Substitutions in an antibody Fv against a PhoU domain-containing protein

The target, a PhoU domain-containing protein from a marine sediment metagenome: MAGNTRGKLKEQFEGMHRNFEWITYHLQQSLELIKEHKPELSNAIKALHKGAQAMDELARNIYHEI

The starting antibody variable domains: VH: EVQLVESGGGLVQPGGSLRLSCAASGYTFSKAYHHWVRQAPGKGLEWVARVDAKSGDTSYNQKFKGRFTLSVDNSKNTAYLQMNSLRAEDTAVYYCARDLLGWWGQGTLVTVSS VL: DIQMTQSPSSLSASVGDRVTITCRSSQSVTFGGIINFLHWYQQKPGKAPKLLIYTASNLQSGVPSRFSGSGSGTDFTLTISSLQPEDFATYFCSQALDLPYTFGQGTKVEIK

Backbone model:
Amino acid sequence: MAGNTRGKLKEQFEGMHRNFEWITYHLQQSLELIKEHKPELSNAIKALHKGAQAMDELARNIYHEI
Amino acid sequence: EVQLVESGGGLVQPGGSLRLSCAASGYTFSKAYHHWVRQAPGKGLEWVARVDAKSGDTSYNQKFKGRFTLSVDNSKNTAYLQMNSLRAEDTAVYYCARDLLGWWGQGTLVTVSS
Amino acid sequence: DIQMTQSPSSLSASVGDRVTITCRSSQSVTFGGIINFLHWYQQKPGKAPKLLIYTASNLQSGVPSRFSGSGSGTDFTLTISSLQPEDFATYFCSQALDLPYTFGQGTKVEIK
């Protein structure tokens, strides 16, 4: 019987998307908190947020190609 | 096969409203990003908005904020673009697309004219 | 907004020619010095755009290997190694790093 490689890959990419959801949540919380603590770091946190969203969208494209 | 089918375009007067639909099939709709992109006749491409269908999180081109609203209905595998306060410069073919803009529908024409 | 500028705006070439199209962004579209959020599309008259290359250099499924992409940062190139009759189209680059996503003005490729 052939292995379930496609199913295992989909499972990994579903997990990646859940992790990106958590990363985005923490970045959004950090953006709120950093304004009151070290506002000069806001642009660095925004850059992380942009990168996370772009990577999540790429991962979802790969997911649908599996 | 992946299919995206836009509908709801047509002729509308300035100040009017239209709701565009994007019916999708061939993939898990709730696990994708969905976009609207428009192209005025003879012109280039302009990104309008996207939504994460799982979370409902949306992002808009600031140019359209307040006039256009993107939403999804996961039970119908459909994305919507509600367009209000339409202007002549909104005349374009409106495309829906999935993820990295790699899967596009055929487009629906919106004409805003007096 | 990140402006995307393509060169040339149009070109004419013969079947079999090597065709090169460039795309320059007003800001880096390379995340972390590694991932280029730069994509190339082909659009034929009356049709929706079709993704050719994602992340600067990766061929989309079903795209012929005569298409290739390269570059990083702000300067990117699409190459068609041997132009075919079906490659008559307008080609767009886009960036998908920073909102709003933006597109180049297009490069129209015509056969002599």
């Amino acid at each position: 019987m052939a292995g379930n490689t496609r199913g295992k890959l989909k499972e990994q990419f579903e997990g990646m998307h859940r992790n990106f959801e958590w990363i985005t949540y923490h970045l959004q919380q950090s953006l709120e908190l950093i304004k009151e603590h070290k506002p000069e770091l806001s642009n660095a946190i925004k850059a992380l947020h942009k990168g996370a969203q772009a990577m999540d969208e790429l991962a979802r494209n790969i997911y649908h190609e599996i | 096969e992946v299919q995206l089918v836009e509908s709801g375009g047509g002729l509308v007067q300035p100040g009017g409203s239209l709701r565009l639909s994007c019916a999708a099939s061939g993939y898990t709709f709730s696990k994708a990003y969905h976009h609207w992109v428009r192209q005025a006749p003879g012109k280039g491409l302009e990104w309008v908005a996207r939504v994460d269908a799982k979370s409902g999180d949306t992002s808009y081109n600031q140019k359209f904020k307040g006039r256009f609203t993107l939403s999804v209905d996961n039970s119908k595998n459909t994305a919507y673009l509600q367009m209000n306060s339409l202007r002549a410069e909104d005349t374009a073919v409106y495309y829906c697309a999935r993820d990295l803009l790699g899967w596009w529908g055929q487009g629906t024409l919106v004409t805003v004219s007096s | 907004d990140i402006q995307m500028t393509q060169s040339p705006s149009s070109l004419s070439a013969s079947v079999g020619d090597r065709v090169t199209i460039t795309c320059r962004s007003s800001q880096s579209v390379t995340f972390g010095g590694i991932i280029n959020f730069l994509h190339w599309y082909q659009q034929k008259p009356g049709k929706a755009p079709k993704l050719l290359i994602y992340t600067a250099s990766n061929l989309q499924s079903g795209v012929p290997s005569r298409f290739s992409g390269s570059g990083s940062g702000t300067d990117f190139t699409l190459t068609i190694s041997s132009l075919q009759p079906e490659d008559f189209a307008t080609y767009f680059c886009s960036q998908a790093l920073d909102l709003p996503y933006t597109f180049g003005q297009g490069t129209k490729v015509e056969i002599k």

The site lay on the target's helices, within K10 to E21 and A47 to E65, and mixed charged, polar and nonpolar side chains. Binder residues carry the prefix H: (heavy chain) or L: (light chain), while target residues have none. Numbering is sequential along each chain and follows no antibody scheme. All structures and binding outcomes were computed, not measured. Each round altered the baseline, the best design up to that point, and was compared with it.

Round 1. L:F31M replaced an aromatic ring in CDR-L1 with a flexible side chain. The starting design had no reliable pose, so the phenylalanine had no assignable contacts. The variant was predicted to bind worse and was dropped. It too lacked a reliable pose, leaving no contacts to explain the difference.

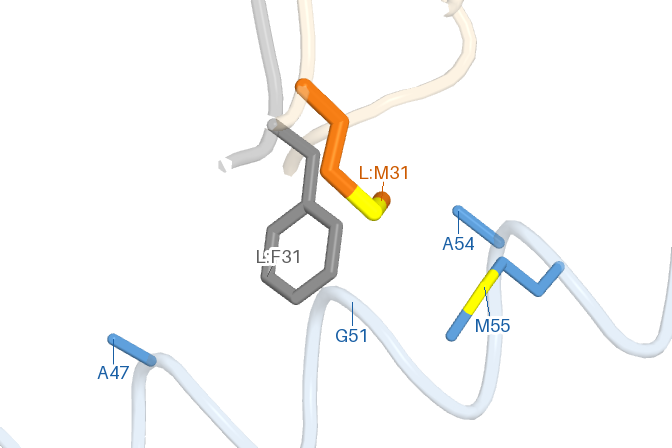
L:F31M near target G51, A54 and M55, with the old side chain gray, the new one orange and target residues blue. Each close-up shows one of several predicted models, with close polar atoms joined by dashes; the text follows the consensus of the predictions, so the two can differ.

Round 2. H:D99N exchanged an acid for an amide in CDR-H3, again with no known contacts beforehand. Computed binding rose sharply, and this became the baseline. A well-defined complex emerged, in which H:N99 lay against R60 and N61 and hydrogen-bonded to the backbone of R60. A neutral amide, able to donate hydrogen bonds, probably suited a helix bearing E57 and E65 better than another negative charge did.

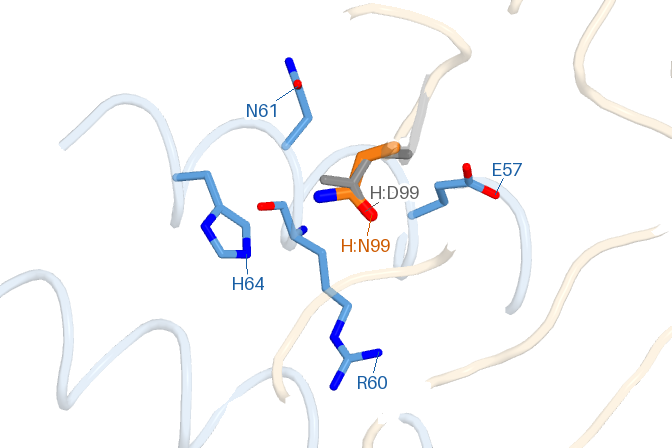
H:D99N with target E57, R60, N61 and H64.

Round 3. H:N99D restored the acid beside R60 and N61, while L:D98S replaced the CDR-L3 aspartate that formed a salt bridge with K50. The pair was predicted to bind far worse and was discarded. The pose became uncertain again. Undoing round 2 was a plausible cause, although the substitutions were not tested separately here.

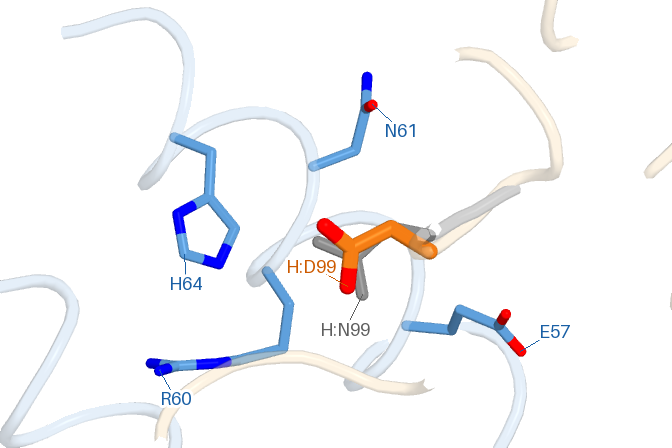
H:N99D with target E57, R60, N61 and H64.

Round 4. H:Y27L, H:K31W and H:W103Y were made together. H:Y27 had rested on H64, and H:W103 had only grazed E65. H:K31 had paired with E14, touched Y63 and hydrogen-bonded through its backbone to R60 and H64. Computed binding fell steeply, and the baseline stood. No dependable pose remained. Losing charge and adding bulk at H:31 may have mattered, but no single substitution could be blamed.

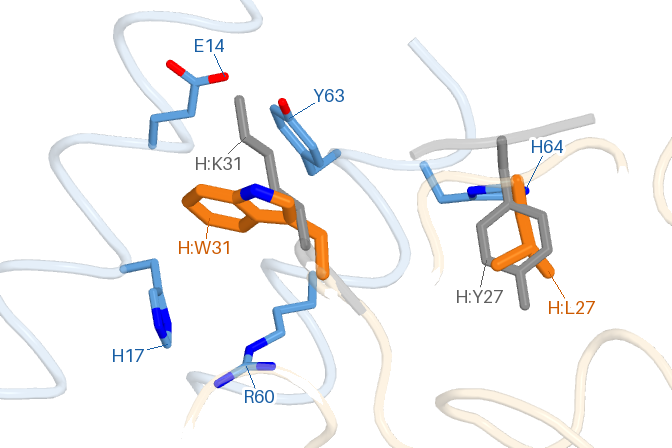
H:K31W and H:Y27L with target E14, R60, Y63 and H64.

Round 5. H:K54S shortened a CDR-H2 lysine that lay on H17 and formed a salt bridge with E21. The design was predicted to bind worse and was not kept. Serine hydrogen-bonded to both residues, but H:K31 no longer packed against E14. Neutral hydrogen bonds apparently did not make up for a charge pair here.

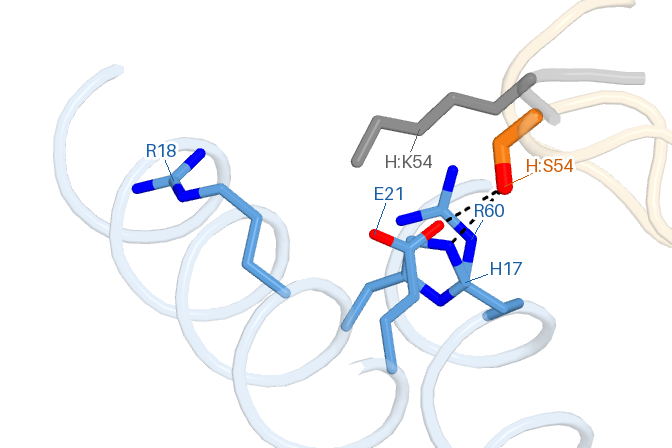
H:K54S with target H17, R18, E21 and R60.

Round 6. H:N99D and L:D98S were combined with L:L97F. The old residues had contacted R60 and N61, paired with K50, and brushed K50, G51 and A54, respectively. Computed binding dropped far below the baseline, which was retained. As in round 3, the complex could not be placed with confidence, so the added phenylalanine offered no evident rescue.

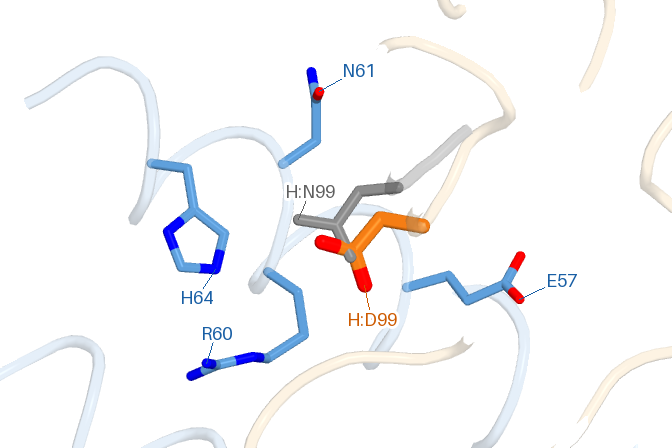
H:N99D beside target E57, R60, N61 and H64.

Round 7. H:A32E put an acid in place of a small CDR-H1 residue that sat against H64. This variant was predicted to bind much worse and was set aside. The glutamate formed a salt bridge with R60 and a hydrogen bond to H64, and new bonds to H17 and Q53 appeared elsewhere. However, H:Y27 left H64 and H:K31 left E14. The larger side chain probably displaced its loop, costing more than the new bonds repaid.

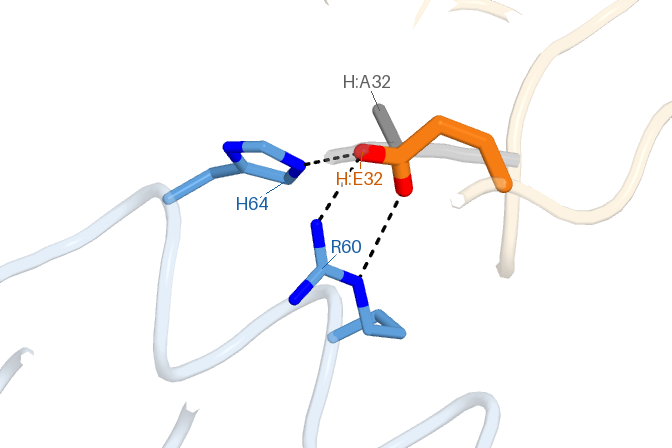
H:A32E with target R60 and H64.

Round 8. H:Y33F, H:R98L and L:F37G came together. H:Y33 had hydrogen-bonded to D56 and lain across D56, E57 and R60. H:R98 had leaned on H64, and L:F37 had covered A54, M55 and L58. Computed binding went down heavily, and the set was rejected. No credible pose survived. A hydroxyl, a charge and a nonpolar ring had been removed at once, so their separate costs were unknown.

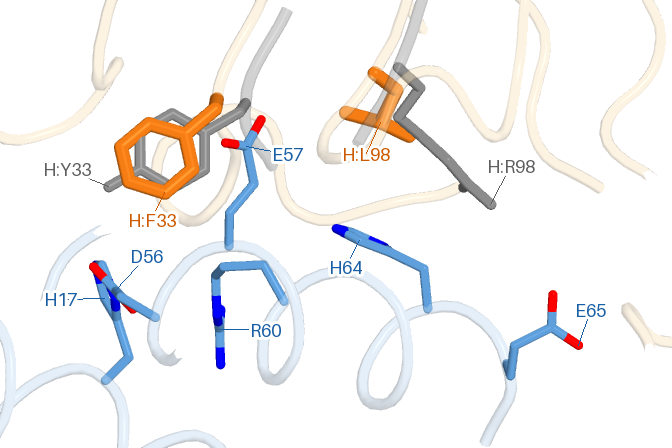
H:Y33F and H:R98L with target D56, E57, R60 and H64.

Round 9. L:D98S alone altered the aspartate paired with K50. It was predicted to bind worse, leaving the baseline in place. Serine still touched K50 but could form no salt bridge, and packing was lost between H:K31 and E14 and between L:F37 and L58. The charge seemed useful. Because the pose survived, the larger loss in round 3 probably also involved H:N99D.

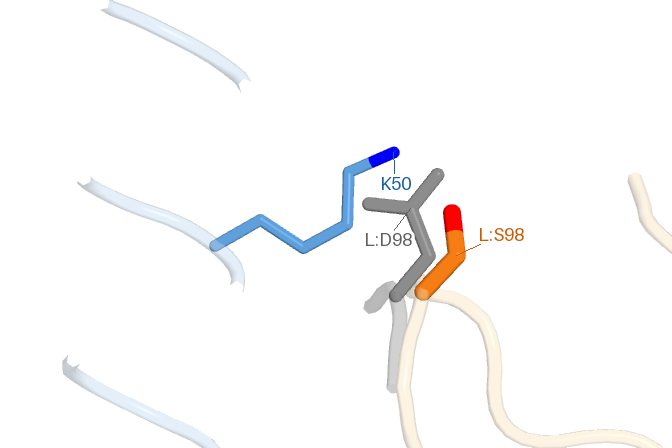
L:D98S with target K50.

Round 10. L:D98T offered K50 a branched alcohol in place of the same aspartate. Computed binding went down, and the aspartate stayed. Threonine hydrogen-bonded to K50, while H:K31 again lost its packing on E14. Together with the serine result, this suggested that K50 favored an opposite charge over a merely polar partner.

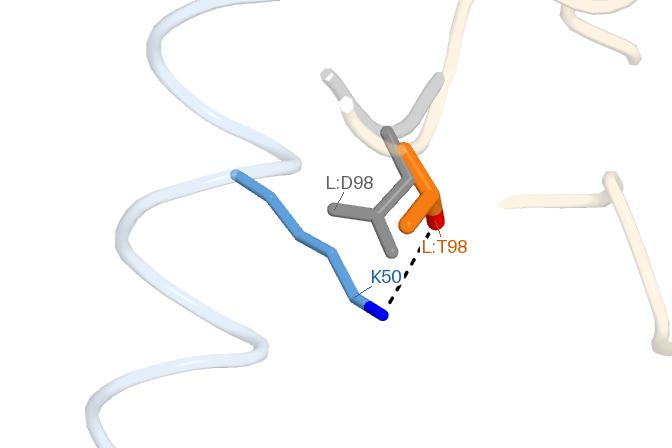
L:D98T with target K50.

Round 11. H:A32R, H:D52G and L:F31Y altered residues in separate loops. H:A32 had touched H64, and L:F31 had lain over G51 and M55. H:D52 had bonded to H17 and paired with R60, despite sitting near the like charge of E21. The combination was predicted to bind far worse and was abandoned. Its pose was unresolved. Crowding at H:32 would agree with round 7, but the other substitutions could equally have contributed.

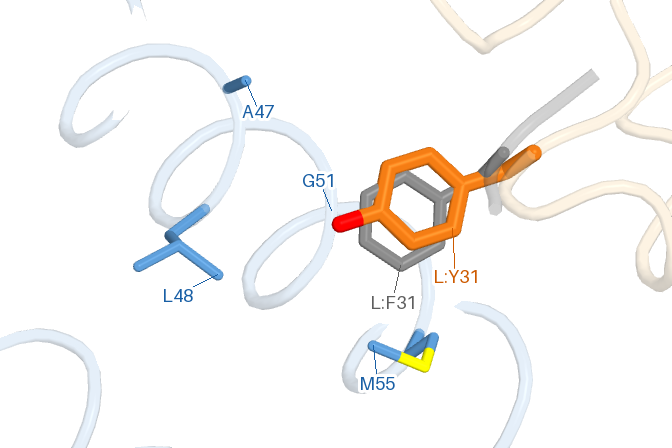
L:F31Y with target A47, L48, G51 and M55.

Round 12. H:K54E reversed the charge of the lysine beside H17 and E21, and L:Y101K replaced a CDR-L3 tyrosine hydrogen-bonded to E57. Computed binding went up, and both were carried forward. H:E54 formed a salt bridge with R60, which H:D52 relinquished, and L:K101 formed one with E57. H:K31 gained packing on R60, while the backbone of H:L100 lost its bond to E57. Charge pairing probably helped, though neither substitution could be credited alone. Unlike serine in round 5, glutamate preserved a salt bridge at H:54, with a different partner.

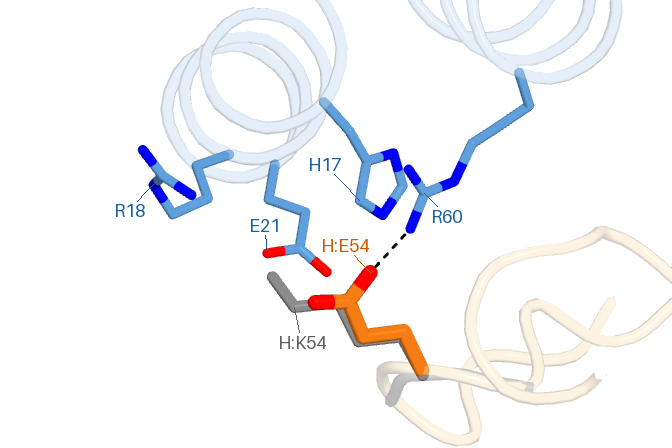
H:K54E with target H17, R18, E21 and R60.

Round 13. H:T28Q, H:L100I and H:G102N were introduced together. H:T28 had bonded to H64 through its backbone, H:L100 had nestled against E57, L58 and N61, and H:G102 had made no lasting contact. The design was predicted to bind better and became the baseline. H:Q28 kept the backbone bond and also packed against and hydrogen-bonded to Y63. H:I100 retained the leucine's partners, and H:N102 hydrogen-bonded to N61 and E65. The amides' added reach may have outweighed the losses, which included the salt bridge from H:K31 to E14 and the packing of L:Y54 on L58.

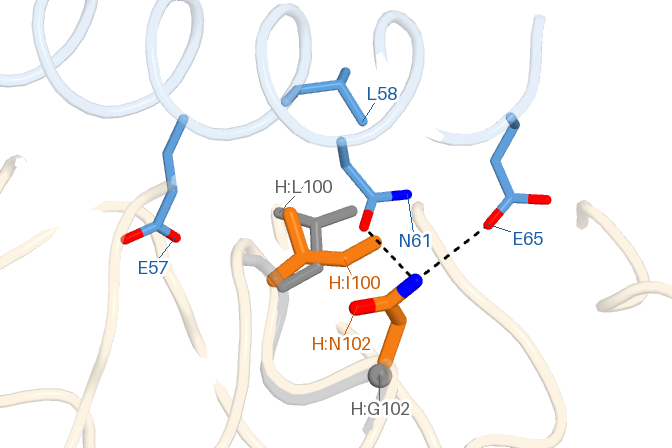
H:L100I and H:G102N with target E57, L58, N61 and E65.

Round 14. H:N99W placed an indole where asparagine now lay against R60 and N61 and hydrogen-bonded to H64. Computed binding plunged, so asparagine was retained. The variant had no trustworthy pose. Tryptophan was probably too large for this position in the midst of the interface.

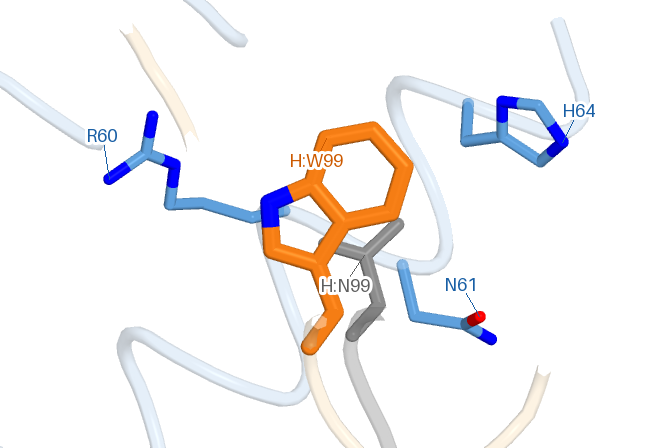
H:N99W with target R60, N61 and H64.

Round 15. H:S55N lengthened a CDR-H2 residue that just reached E21, while H:N102A removed the amide bonded to N61 and E65. Computed binding was essentially unchanged, and the baseline was kept. H:N55 hydrogen-bonded to E21 and H:K31 regained packing on E14, but H:A102 scarcely met N61. Either gains and losses cancelled, or neither position mattered much.

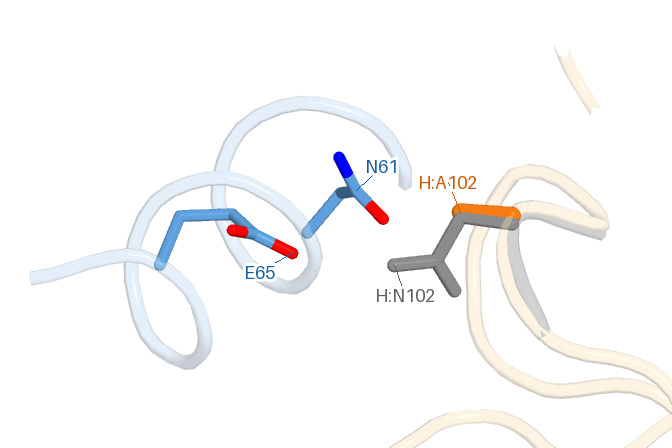
H:N102A with target N61 and E65.

Round 16. H:K31D and H:Y33H both fell in CDR-H1. The lysine had touched Y63 and bonded to R60 through its backbone, and the tyrosine had spanned H17, D56, E57 and R60, hydrogen-bonding to D56. The pair was predicted to bind much worse and was discarded. H:D31 kept only the Y63 contact. H:H33 bonded to E57 and touched R60 but missed H17 and D56. H:Q28 also lost Y63, and H:E54 approached the like charge of E21. The smaller ring and reversed charge may both have unsettled the heavy-chain loops.

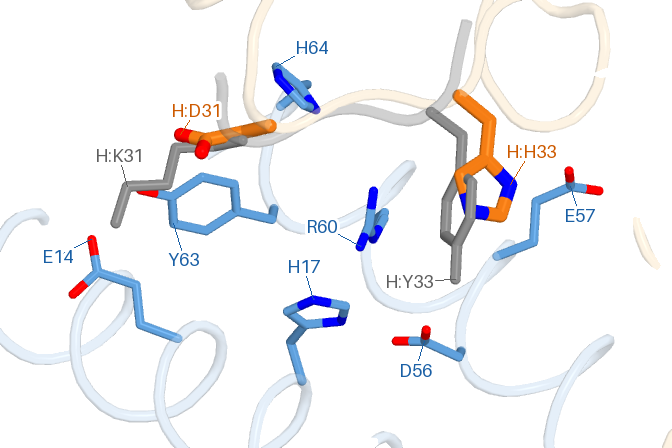
H:Y33H and H:K31D with target H17, D56, E57, R60 and Y63.

Round 17. H:Q28T, H:K31S and H:N99D altered the glutamine on Y63 and H64, the lysine on R60 and Y63, and the asparagine on R60, N61 and H64. Computed binding went down, and none was adopted. H:T28 lost Y63 and only skimmed H64, H:N102 stopped packing on N61, and H:E54 neared E21. Yet H:S31 and H:D99 preserved their predecessors' contacts. This later interface thus accommodated aspartate at H:99 without losing its pose, although the charge may still have carried a cost.

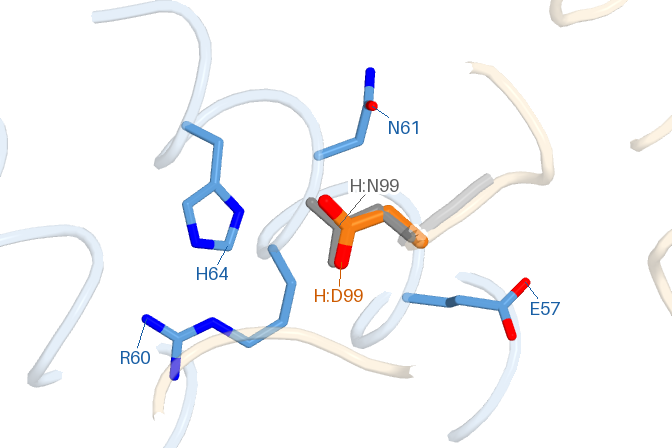
H:N99D among target E57, R60, N61 and H64.

Round 18. H:K31Y and H:R98Y put aromatic rings in place of the lysine on R60 and Y63 and the arginine on H64. The variant was predicted to bind worse and was not kept. H:Y31 lay against H17, R60 and Y63 but lacked the backbone bond to R60, while H:Y98 still touched H64. H:Y33 lost packing on H17 and D56, H:D52 traded H17 for R60, and H:E54 moved near E21. Added bulk may have shifted neighboring residues, and losing positive charge near the target's acids could also have hurt.

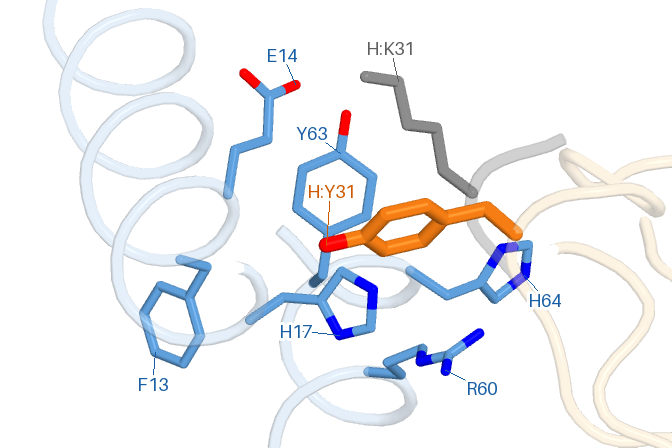
H:K31Y with target E14, H17, R60, Y63 and H64.

The best design was that of round 13, carrying H:T28Q, H:K54E, H:D99N, H:L100I, H:G102N and L:Y101K. It had a confidently modelled interface and was predicted to bind far better than the starting design.

Its sequences: VH: EVQLVESGGGLVQPGGSLRLSCAASGYQFSKAYHHWVRQAPGKGLEWVARVDAESGDTSYNQKFKGRFTLSVDNSKNTAYLQMNSLRAEDTAVYYCARNILNWWGQGTLVTVSS VL: DIQMTQSPSSLSASVGDRVTITCRSSQSVTFGGIINFLHWYQQKPGKAPKLLIYTASNLQSGVPSRFSGSGSGTDFTLTISSLQPEDFATYFCSQALDLPKTFGQGTKVEIK

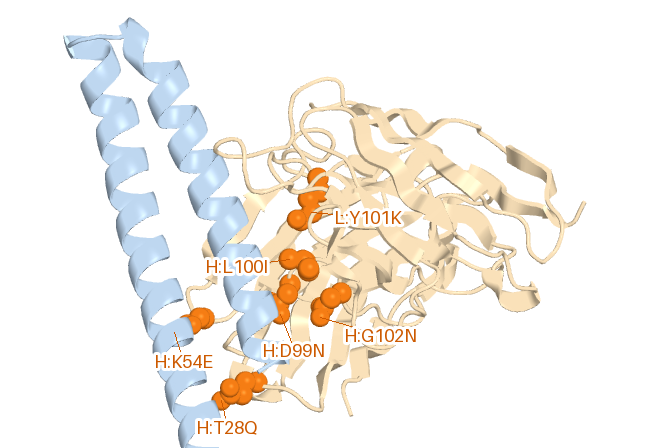
The whole final complex, with the target pale blue, the binder pale orange and side chains that differ from the start as orange spheres.

The predictions favored a binder centered on the helix from K50 to E65. The clearest preferences, each tested alone, were a compact neutral amide at H:99 against R60, N61 and H64, a small residue at H:32, and an acid at L:98 opposite K50. The favored design also met E57 with the positive charges of H:R50 and L:K101, and R60 with the acid H:E54. H:Y33 spanned H17, D56, E57 and R60, while H:Y27, H:Q28, H:K31 and H:R98 gathered around Y63 and H64. Nonpolar L:F31, L:I35, L:F37 and H:I100 covered the patch formed by G51, A54, M55 and L58. Support for these latter choices came from contacts and combined substitutions, and the amide at H:102 appeared replaceable.

The predictions argued against bulk at H:99 or H:32, against trading the salt bridges at L:98 or H:54 for hydroxyl groups and, less certainly, against an acid at H:99 or replacing H:K31 or H:Y33. A new contact was no guarantee of better computed binding, especially when neighboring residues lost theirs.